The surface that this binder covers on its target, a bacterial SnoaL-like domain-containing protein, is part strand, part helix and part loop. The strands offer mostly nonpolar side chains, a helix adds both nonpolar and polar groups, and the loops contribute residues such as methionine and tyrosine.

Target sequence: MSPHDPIPPQEAADRLAIRELVDAYAHCADRRDAEGQMALFTEDTRFLVFMDATAAEPTQELRGRDALAPVFDNLNTYRATTHFNGQSTVVLDGDRASGESYCLAHHVSYGTDAERSIMIASIRYLDRFVKRDGEWFFAERRLMVDWTETRPSTP

The starting minibinder has 90 residues: GKELNFRIGKYLLKIILEKKGDKYFLYVYSTFKGLEYEEYEASSEEEYEKIVQEFKEKLEEVLREYGLYNEWFVNLIVSSVAYGKYLKPN

The two are predicted to dock like this:
């Protein structure tokens, strides 16, 4: 492949669409749109949670779109959240893709100012994507927590 | 019913959610000392929410004793258990 070959328009569109999908996940989470967040996944999706990113086995594995609701609804326990997405990479293969993306997920607790805290989770997502009828979806998402930090929060 | 399984370090936690008639049942099994077996029963959604809070407090206590407490992780478990109020009867 020549380093000077232009990127085909369809490949550019697919890369942008996948980035928008990754950002939509975070946006739905922070807006408490659990139904919209679930809709980003295939019906037969897999979702794996690693509270220890170095572990060989996940803390929990969820199978199927409908199983994701508790994960997304858990954010209702927080007064506010911000899933701040950072760098990401994607490898395209036709109607399939895989990717890695970073997120600093901020969770502000309920309570008075003296009891309020912020918990920050540094997350890496390892994703598999599929394109169906011109639209991209998560076929699998591995949520890998690299570290967390909790500290007092004002306001 | 529904079965939830979690791996927390080298420890296992299994939670069984059942609805029989108008009653809700929450069974907790784990390899944690102090949380080997817990059983909760509720006769309404409001009472179910109270037993979920009781379970949360017990879980937090045990995880703190083991140095395995993490707020995000506890909320994930508790949220999954709270969904038991939407179970359909057998």
């Amino acid at each position: 492949m020549s380093p000077h070959d232009p990127i085909p328009p369809q490949e550019a569109a697919d890369r942008l669409a996948i980035r928008e999908l990754v950002d939509a996940y975070a946006h739905c989470a922070d807006r408490r749109d659990a139904e919209g967040q679930m809709a980003l996944f295939t019906e037969d999706t897999r979702f794996l949670v690693f509270m220890d990113a170095t572990a060989a086995e996940p803390t929990q594995e969820l199978r199927g779109r409908d199983a994701l609701a508790p994960v997304f609804d858990n954010l209702n326990t927080y007064r506010a959240t911000t899933h701040f997405n950072g760098q990401s990479t994607v490898v395209l293969d036709g109607d399939r893709a895989s990717g890695e993306s970073y997120c600093l997920a901020h969770h502000v607790s309920y309570g008075t100012d003296a009891e309020r805290s912020i918990m920050i989770a540094s997350i890496r997502y390892l994703d598999r994507f599929v394109k169906r009828d011109g639209e991209w979806f998560f076929a699998e998402r591995r949520l890998m927590v690299d570290w967390t930090e909790t500290r007092p929060s004002t306001p | 019913g529904k079965e939830l399984n979690f791996r927390i370090g080298k420890y296992l936690l299994k939670i069984i959610l059942e609805k029989k008639g108008d009653k809700y049942f929450l069974y907790v099994y784990s390899t944690f000392k102090g949380l080997e077996y817990e059983e909760y029963e509720a006769s309404s959604e409001e009472e179910y929410e109270k037993i979920v809070q009781e379970f949360k407090e017990k879980l937090e206590e045990v995880l703190r004793e083991y140095g395995l407490y993490n707020e995000w992780f506890v909320n994930l478990i508790v949220s999954s258990v709270a969904y038991g109020k939407y179970l359909k009867p057998n």

The binder meets this surface mainly through its second helix, helped by the preceding loop and its first strand. All structures and effects on binding described here come from computation, not experiment. Each mutant is made from, and compared with, the best design so far, called the parent sequence.

In the binder's loop, Asn70 touches target Met51 and hydrogen-bonds to Thr148. In its second helix, Tyr83 lies against target Ala69, Pro70 and Asp73, hydrogen-bonding to the last. Does Asn70Tyr/Tyr83Val give better affinity than the parent sequence has?

Prediction: No, far poorer affinity. The mutant cannot be placed reliably on the target. Losing both hydrogen bonds could be responsible, but neither change is tested alone.

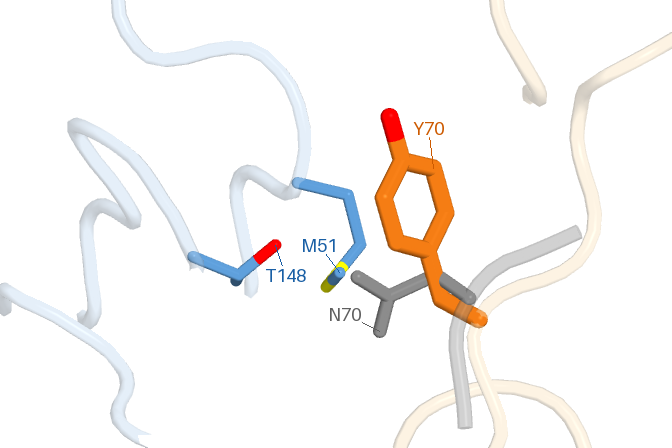
Asn70Tyr is shown near target Met51 and Thr148, with the old side chain gray, the new one orange and target residues blue. Each close-up shows one of several predicted models, with close polar atoms joined by dashes; the text counts only contacts that most of the models share.

Trp72, in the binder's second helix, contacts target Val49, Met51, His107, Met119 and Leu143. Does the Trp72Met mutant still hold onto the target as well as before?

Prediction: Yes, and even better, so it becomes the parent sequence. Met72 nestles among target Met51, Met119, Ala121 and Val145, although binder Asn70 loses its hydrogen bond. A flexible nonpolar chain probably fits this patch better than a broad, rigid ring.

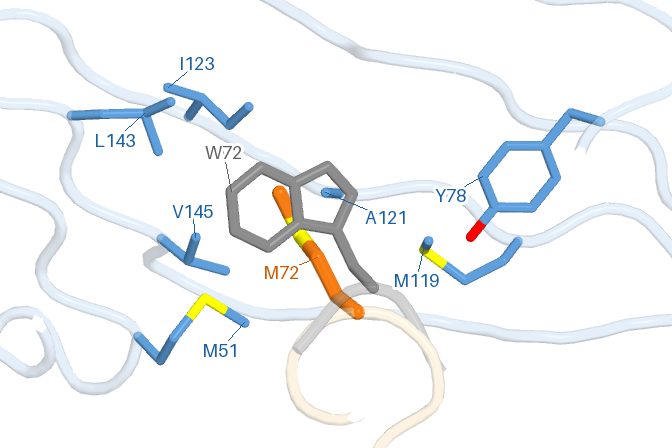
Trp72Met is shown among target Met51, Met119, Ala121 and Val145.

One helical turn along, binder Asn75 hydrogen-bonds to target Tyr78. Is the effect of Asn75His on affinity enhancing, neutral or detrimental?

Prediction: Detrimental. Histidine keeps the bond and also leans on the tyrosine, but binder Leu76 loses contact with target Val71. The larger side chain may disturb the packing next door.

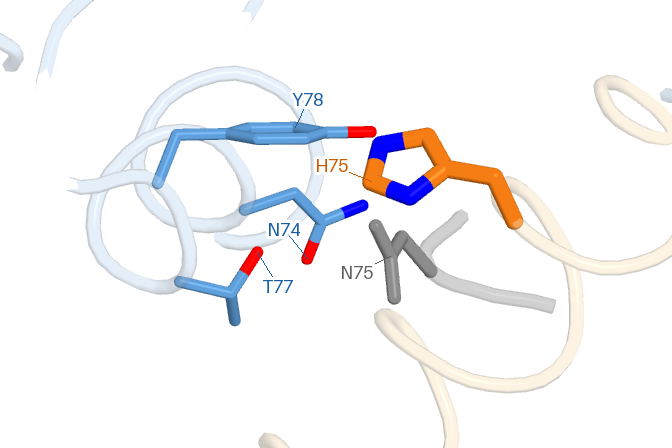
Asn75His is shown beside target Asn74, Thr77 and Tyr78.

Arg7, in the binder's first strand, touches target Glu57 and shares a backbone hydrogen bond with Thr59, while the binder's helical Leu76 touches target Val71. After Arg7Tyr/Leu76Thr, does the binder attach better than before?

Prediction: No, it attaches far less well, and no dependable bound arrangement emerges. Threonine is shorter, more polar and less suited to helices than leucine, which may matter, but the strand change could also contribute.

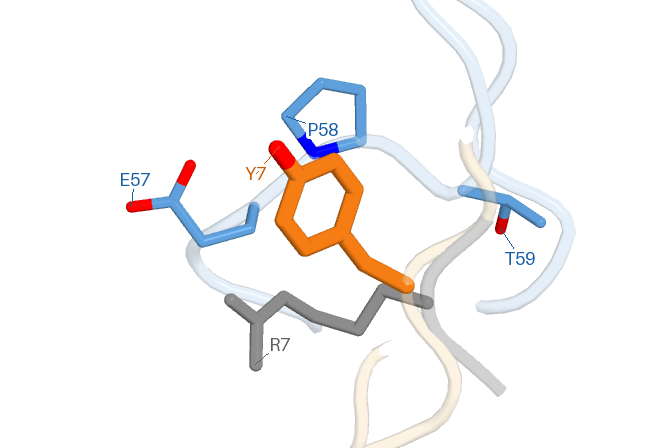
Arg7Tyr is shown with target Glu57, Pro58 and Thr59.

Binder Asn75 offers target Tyr78 a hydrogen bond that a leucine side chain cannot make. How does Asn75Leu alter recognition of the target?

Prediction: Recognition worsens. Leu75 rests against target Asn74 and Tyr78, and binder Leu76 shifts from target Val71 to Gln60. Together with the histidine result, this suggests that the position suits a small polar residue.

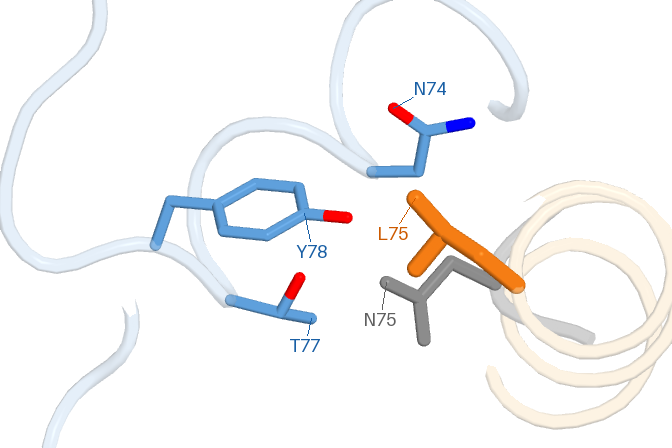
Asn75Leu appears next to target Asn74, Thr77 and Tyr78.

Binder Tyr83 covers target Ala69 and Pro70 and hydrogen-bonds to Asp73. Would the Tyr83Phe mutant, which lacks the hydroxyl, bind better or worse than the parent sequence?

Prediction: Neither; about the same, and tyrosine stays. Phenylalanine touches the same three residues without the bond, while binder Met72 loses target Ala121. The hydroxyl seems to add little here.

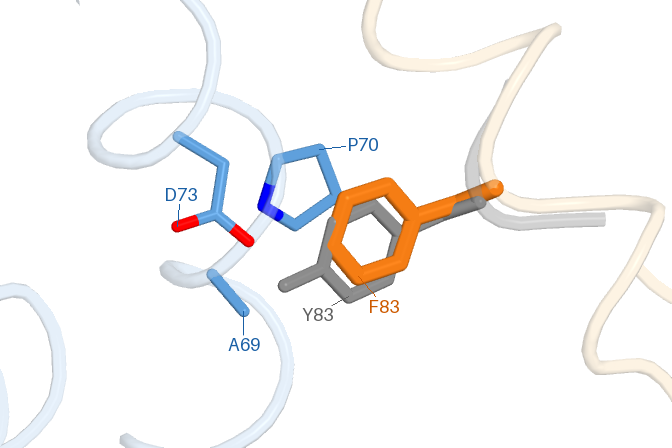
Tyr83Phe is drawn with target Ala69, Pro70 and Asp73.

Phe6, in the binder's first strand, rests on target Gln60. Does Phe6Ser give better affinity than the parent sequence has?

Prediction: No, about equal affinity, and the change is not kept. Ser6 only grazes target Thr59 and Gln60, and binder Leu76 trades target Val71 for Gln60. The ring apparently carries little of the interface.

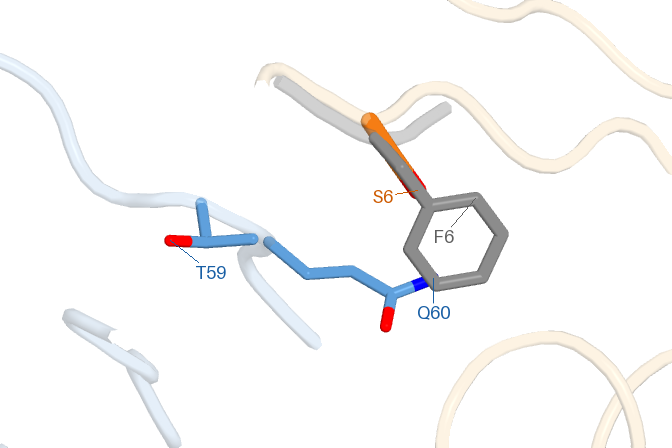
Phe6Ser is shown beside target Thr59 and Gln60.

Glu71, at the start of the binder's second helix, only brushes target Tyr78, Met119 and Thr150. Does the Glu71His mutant hold on as well as before?

Prediction: No, it holds on less well. His71 makes fuller contact with target Met119, so the contacts do not explain the loss. The glutamate's negative charge, generally favorable at the start of a helix, may matter.

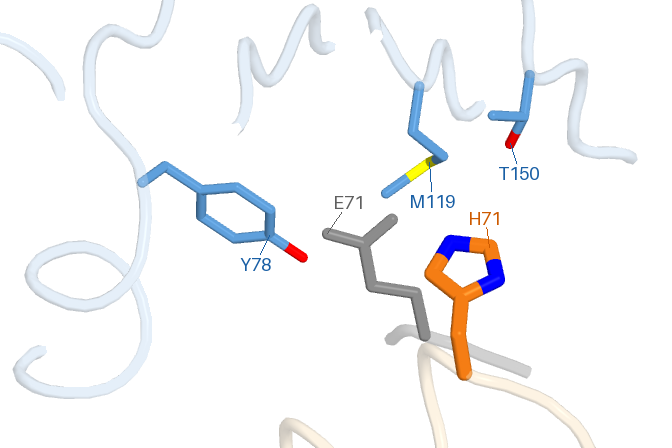
Glu71His appears with target Tyr78, Met119 and Thr150.

In the same helix, binder Phe73 lies against target Met51 and Thr59. Would you class the effect of Phe73Leu on affinity as enhancing, neutral or detrimental?

Prediction: Strongly enhancing, and this mutant becomes the parent sequence. Leu73 touches only target Met51. Binder Asn70 regains its bond to target Thr148, binder Leu76 moves from target Val71 to Val49, and binder Met72 loses target Ala121. The smaller nonpolar residue plausibly lets the helix settle more comfortably.

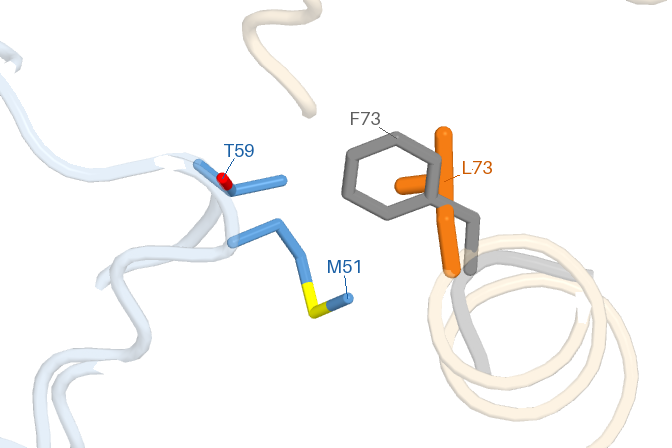
Phe73Leu is shown near target Met51 and Thr59.

Farther along the helix, binder Ser80 scarcely reaches target Gln60 and Pro70. Would you say that after Ser80Trp the binder attaches better?

Prediction: No, it attaches less well. Trp80 hydrogen-bonds to target Gln60 and touches Leu62, Pro70 and Val71. However, binder Glu71 loses a hydrogen bond it now has with target Tyr78, and binder Leu76 and Tyr83 lose target Val49 and Ala69, respectively. The bulky ring may gain its contacts at its neighbors' expense.

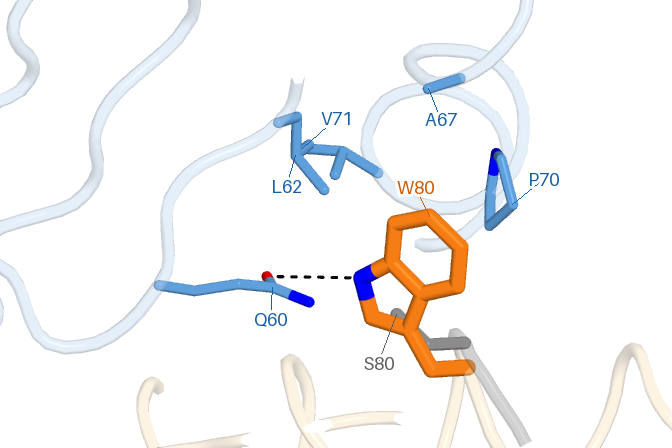
Ser80Trp is drawn among target Gln60, Leu62, Pro70 and Val71.

Binder Arg7 meets target Glu57 and Thr59, and binder Leu76 now sits on target Val49. How does Arg7Met/Leu76Tyr alter recognition?

Prediction: Recognition worsens. Met7 preserves the strand contacts, and Tyr76 reaches target Val49, Met51 and Val71 and bonds to Gln60. Despite added packing nearby, binder Asn70 and Glu71 lose their hydrogen bonds. The tyrosine may displace the helix, though the two changes cannot be separated.

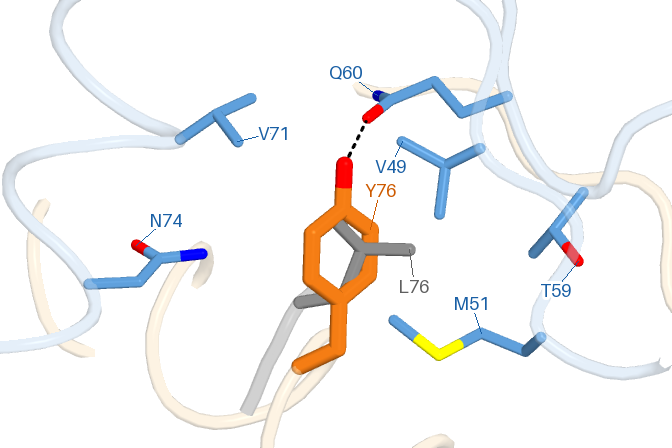
Leu76Tyr is shown with target Val49, Met51, Gln60 and Val71.

Binder Arg7 lies alongside target Glu57, and binder Leu73 against target Met51. Would the Arg7Lys/Leu73Glu mutant bind better or worse than the parent sequence?

Prediction: Far worse. Lys7 keeps the backbone bond and adds a salt bridge to target Glu57, while Glu73 lies on target Met51 and Thr59. Binder Asn70 and Glu71 again lose their bonds. Pressing a charge against methionine is a likely cost, although that change is not isolated.

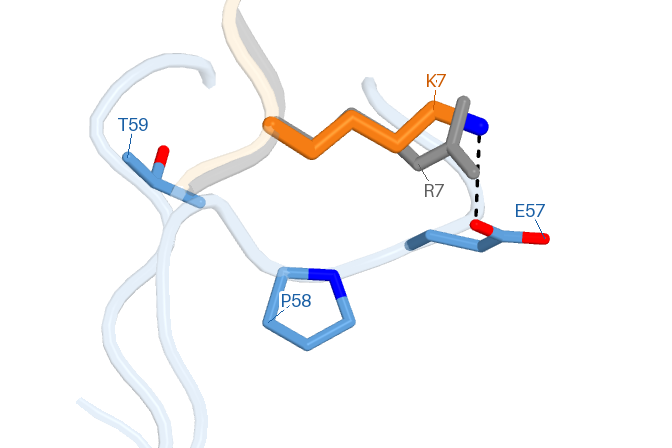
Arg7Lys appears beside target Glu57, Pro58 and Thr59.

In the current parent sequence, Glu71 hydrogen-bonds to target Tyr78 and touches Met119. Does the charge-reversed Glu71Lys mutant have better affinity?

Prediction: No, poorer affinity. Lys71 bonds to target Ser109 instead, while binder Asn70 loses target Thr148 and binder Leu76 loses target Val49. As with histidine, giving up the carboxylate appears to cost more than the new contact returns.

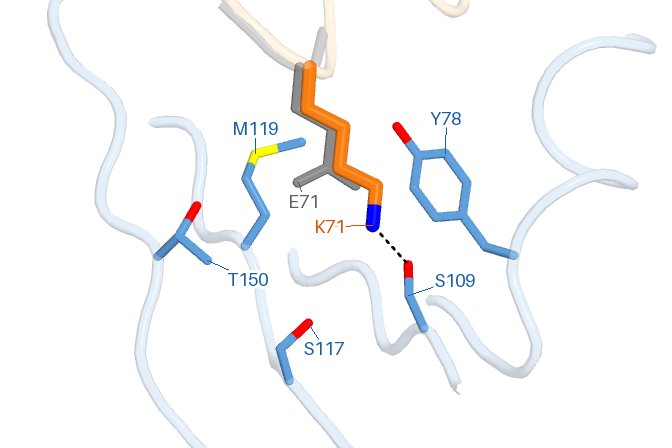
Glu71Lys is shown near target Tyr78, Ser109 and Met119.

Binder Ser80 makes only glancing contact with target Gln60 and Pro70, while binder Tyr83 covers target Ala69, Pro70 and Asp73. Does the Ser80Gln/Tyr83His mutant still hold on as well as before?

Prediction: Yes, and even better, so both changes enter the parent sequence. Gln80 bonds to target Gln60 and touches Pro70 and Val71, while His83 rests on target Pro70 and bonds to Asp73. Binder Met72 regains target Ala121, and binder Leu76 adds target Met51 and Val71. Glutamine may bridge the gap without tryptophan's crowding, but the credit belongs to the pair.

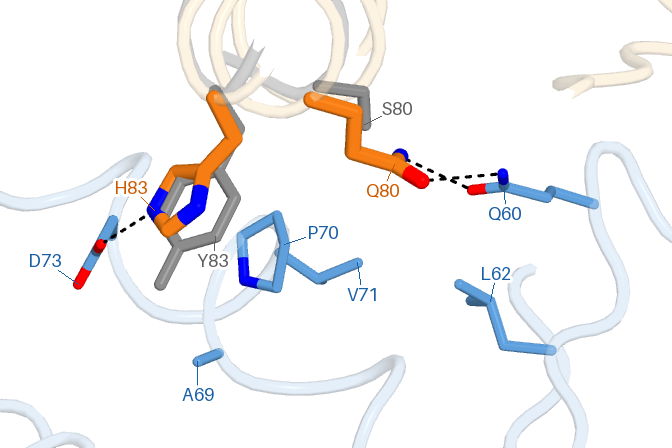
Ser80Gln/Tyr83His is drawn with target Gln60, Pro70, Val71 and Asp73.

Back in the loop, binder Asn70 hydrogen-bonds to target Thr148. Is Asn70His enhancing, neutral or detrimental for affinity?

Prediction: Neutral, so asparagine stays. His70 keeps the bond and adds packing against target Met119 and Thr148. Either polar side chain seems able to fill the role.

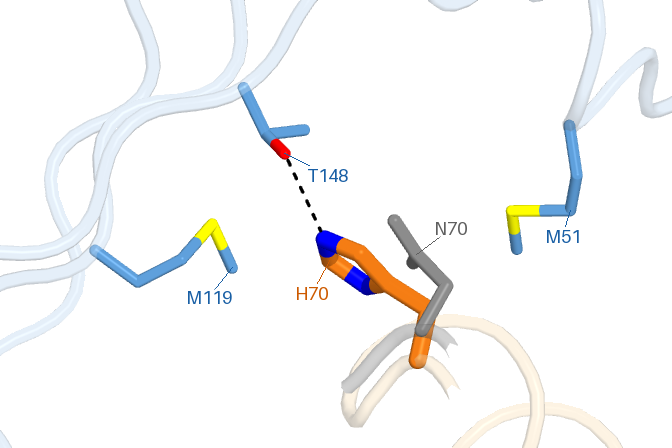
Asn70His is shown beside target Met51, Met119 and Thr148.

Binder Glu71 and Asn75 both hydrogen-bond to target Tyr78, and the glutamate also lies against that ring and target Met119. After Glu71Trp/Asn75Trp, does the binder attach better?

Prediction: No, it attaches less well. Trp71 spreads over target Tyr78, His107, Ser109 and Met119. Trp75 touches target Val71, Asn74, Leu75 and Tyr78, bonding to Thr77 and the Asn74 backbone. Yet both bonds to target Tyr78 vanish, as does the one from binder Ser79 to the target's Pro70 backbone. Broader contact apparently fails to replace them.

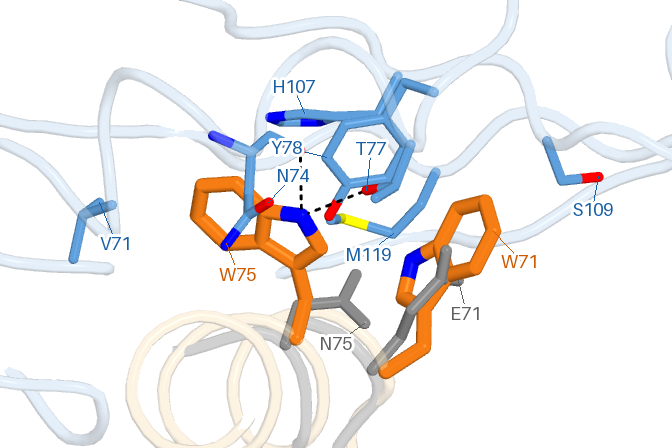
Glu71Trp/Asn75Trp appears among target Asn74, Thr77, Tyr78, His107 and Met119.

Binder Leu76 now contacts target Val49, Met51 and Val71, and binder Gln80 engages target Gln60, Pro70 and Val71. How does Leu76Met/Gln80Ser alter recognition?

Prediction: Recognition worsens. Met76 touches target Val49 and Thr59, and Ser80 falls short of bonding to target Gln60. Neither reaches target Val71, so looser packing in the middle of the helix may be the cause, with each change's share unknown.

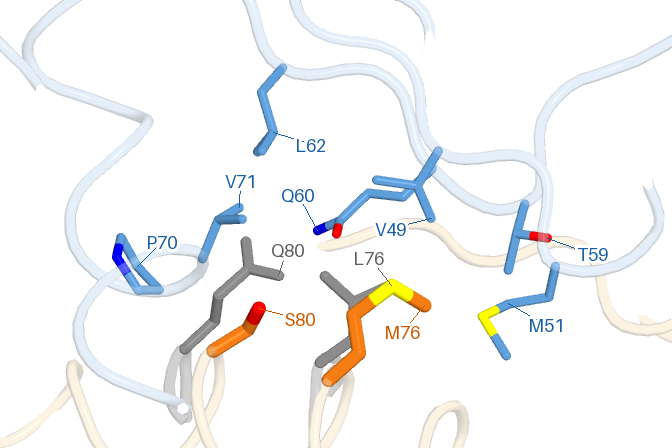
Leu76Met/Gln80Ser is shown with target Val49, Met51, Thr59, Gln60 and Val71.

Binder Glu71 bonds to target Tyr78, and binder Met72 sits among target Met51, Met119, Ala121 and Val145. Would the Glu71Arg/Met72Arg mutant bind better or worse than the parent sequence?

Prediction: Far worse. Arg71 touches target Tyr78 and bonds to Ser109, while Arg72 touches target Met51 and bonds to His107. Binder Asn70 loses its bond. Reversing one charge and bringing another to a nonpolar patch could both contribute.

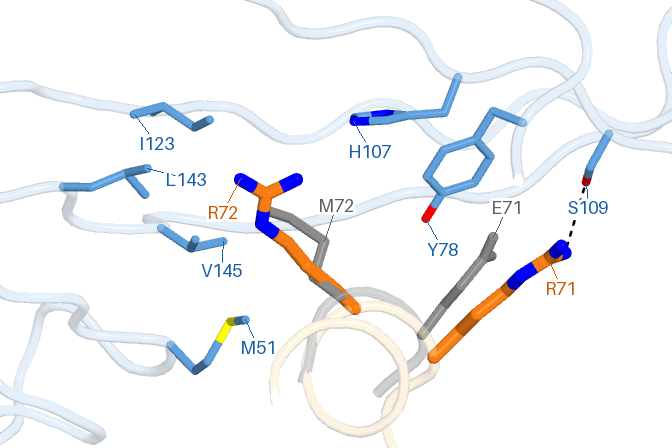
Glu71Arg/Met72Arg is drawn near target Met51, Tyr78, His107 and Ser109.

The best design overall carries Trp72Met/Phe73Leu/Ser80Gln/Tyr83His and is predicted to bind far better than the start.

Its sequence is: GKELNFRIGKYLLKIILEKKGDKYFLYVYSTFKGLEYEEYEASSEEEYEKIVQEFKEKLEEVLREYGLYNEMLVNLIVSQVAHGKYLKPN

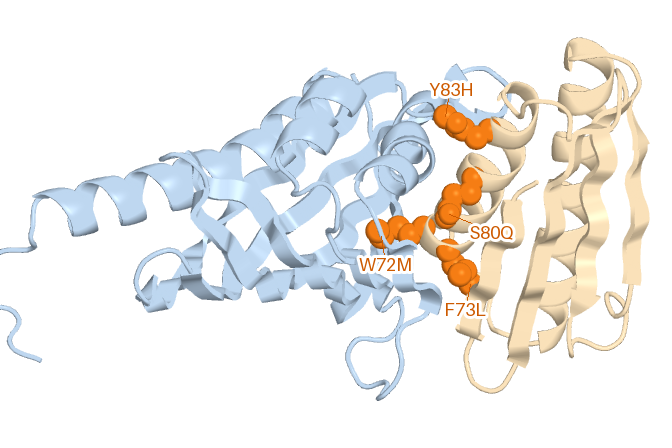
The whole final complex shows the target in pale blue, the binder in pale orange and the side chains that differ from the start as orange spheres.

Against this target, the predictions favor a binder helix with a center of medium-sized nonpolar residues: methionine at 72 and leucines at 73 and 76, together covering target Met51 and the nonpolar surface around it. Polar residues frame that center. Asparagine or histidine at 70 bonds to target Thr148, Glu71 and Asn75 to target Tyr78, and Ser79 to the backbone of target Pro70. Binder Gln80 and His83, favored as a pair, reach target Gln60 and Asp73. On the binder's first strand, position 7 supplies a backbone bond to target Thr59, while position 6 can do without its ring.

The predictions disfavor aromatic bulk at binder positions 72, 73 and 80, the tested replacements for Glu71, and larger residues at 75. Charges at 72 or 73 and substitutes for Leu76 also look risky, although they appear only in paired changes. Across the series, side chains that fit without disturbing their neighbors' contacts seem a safer choice than those that simply touch more of the target.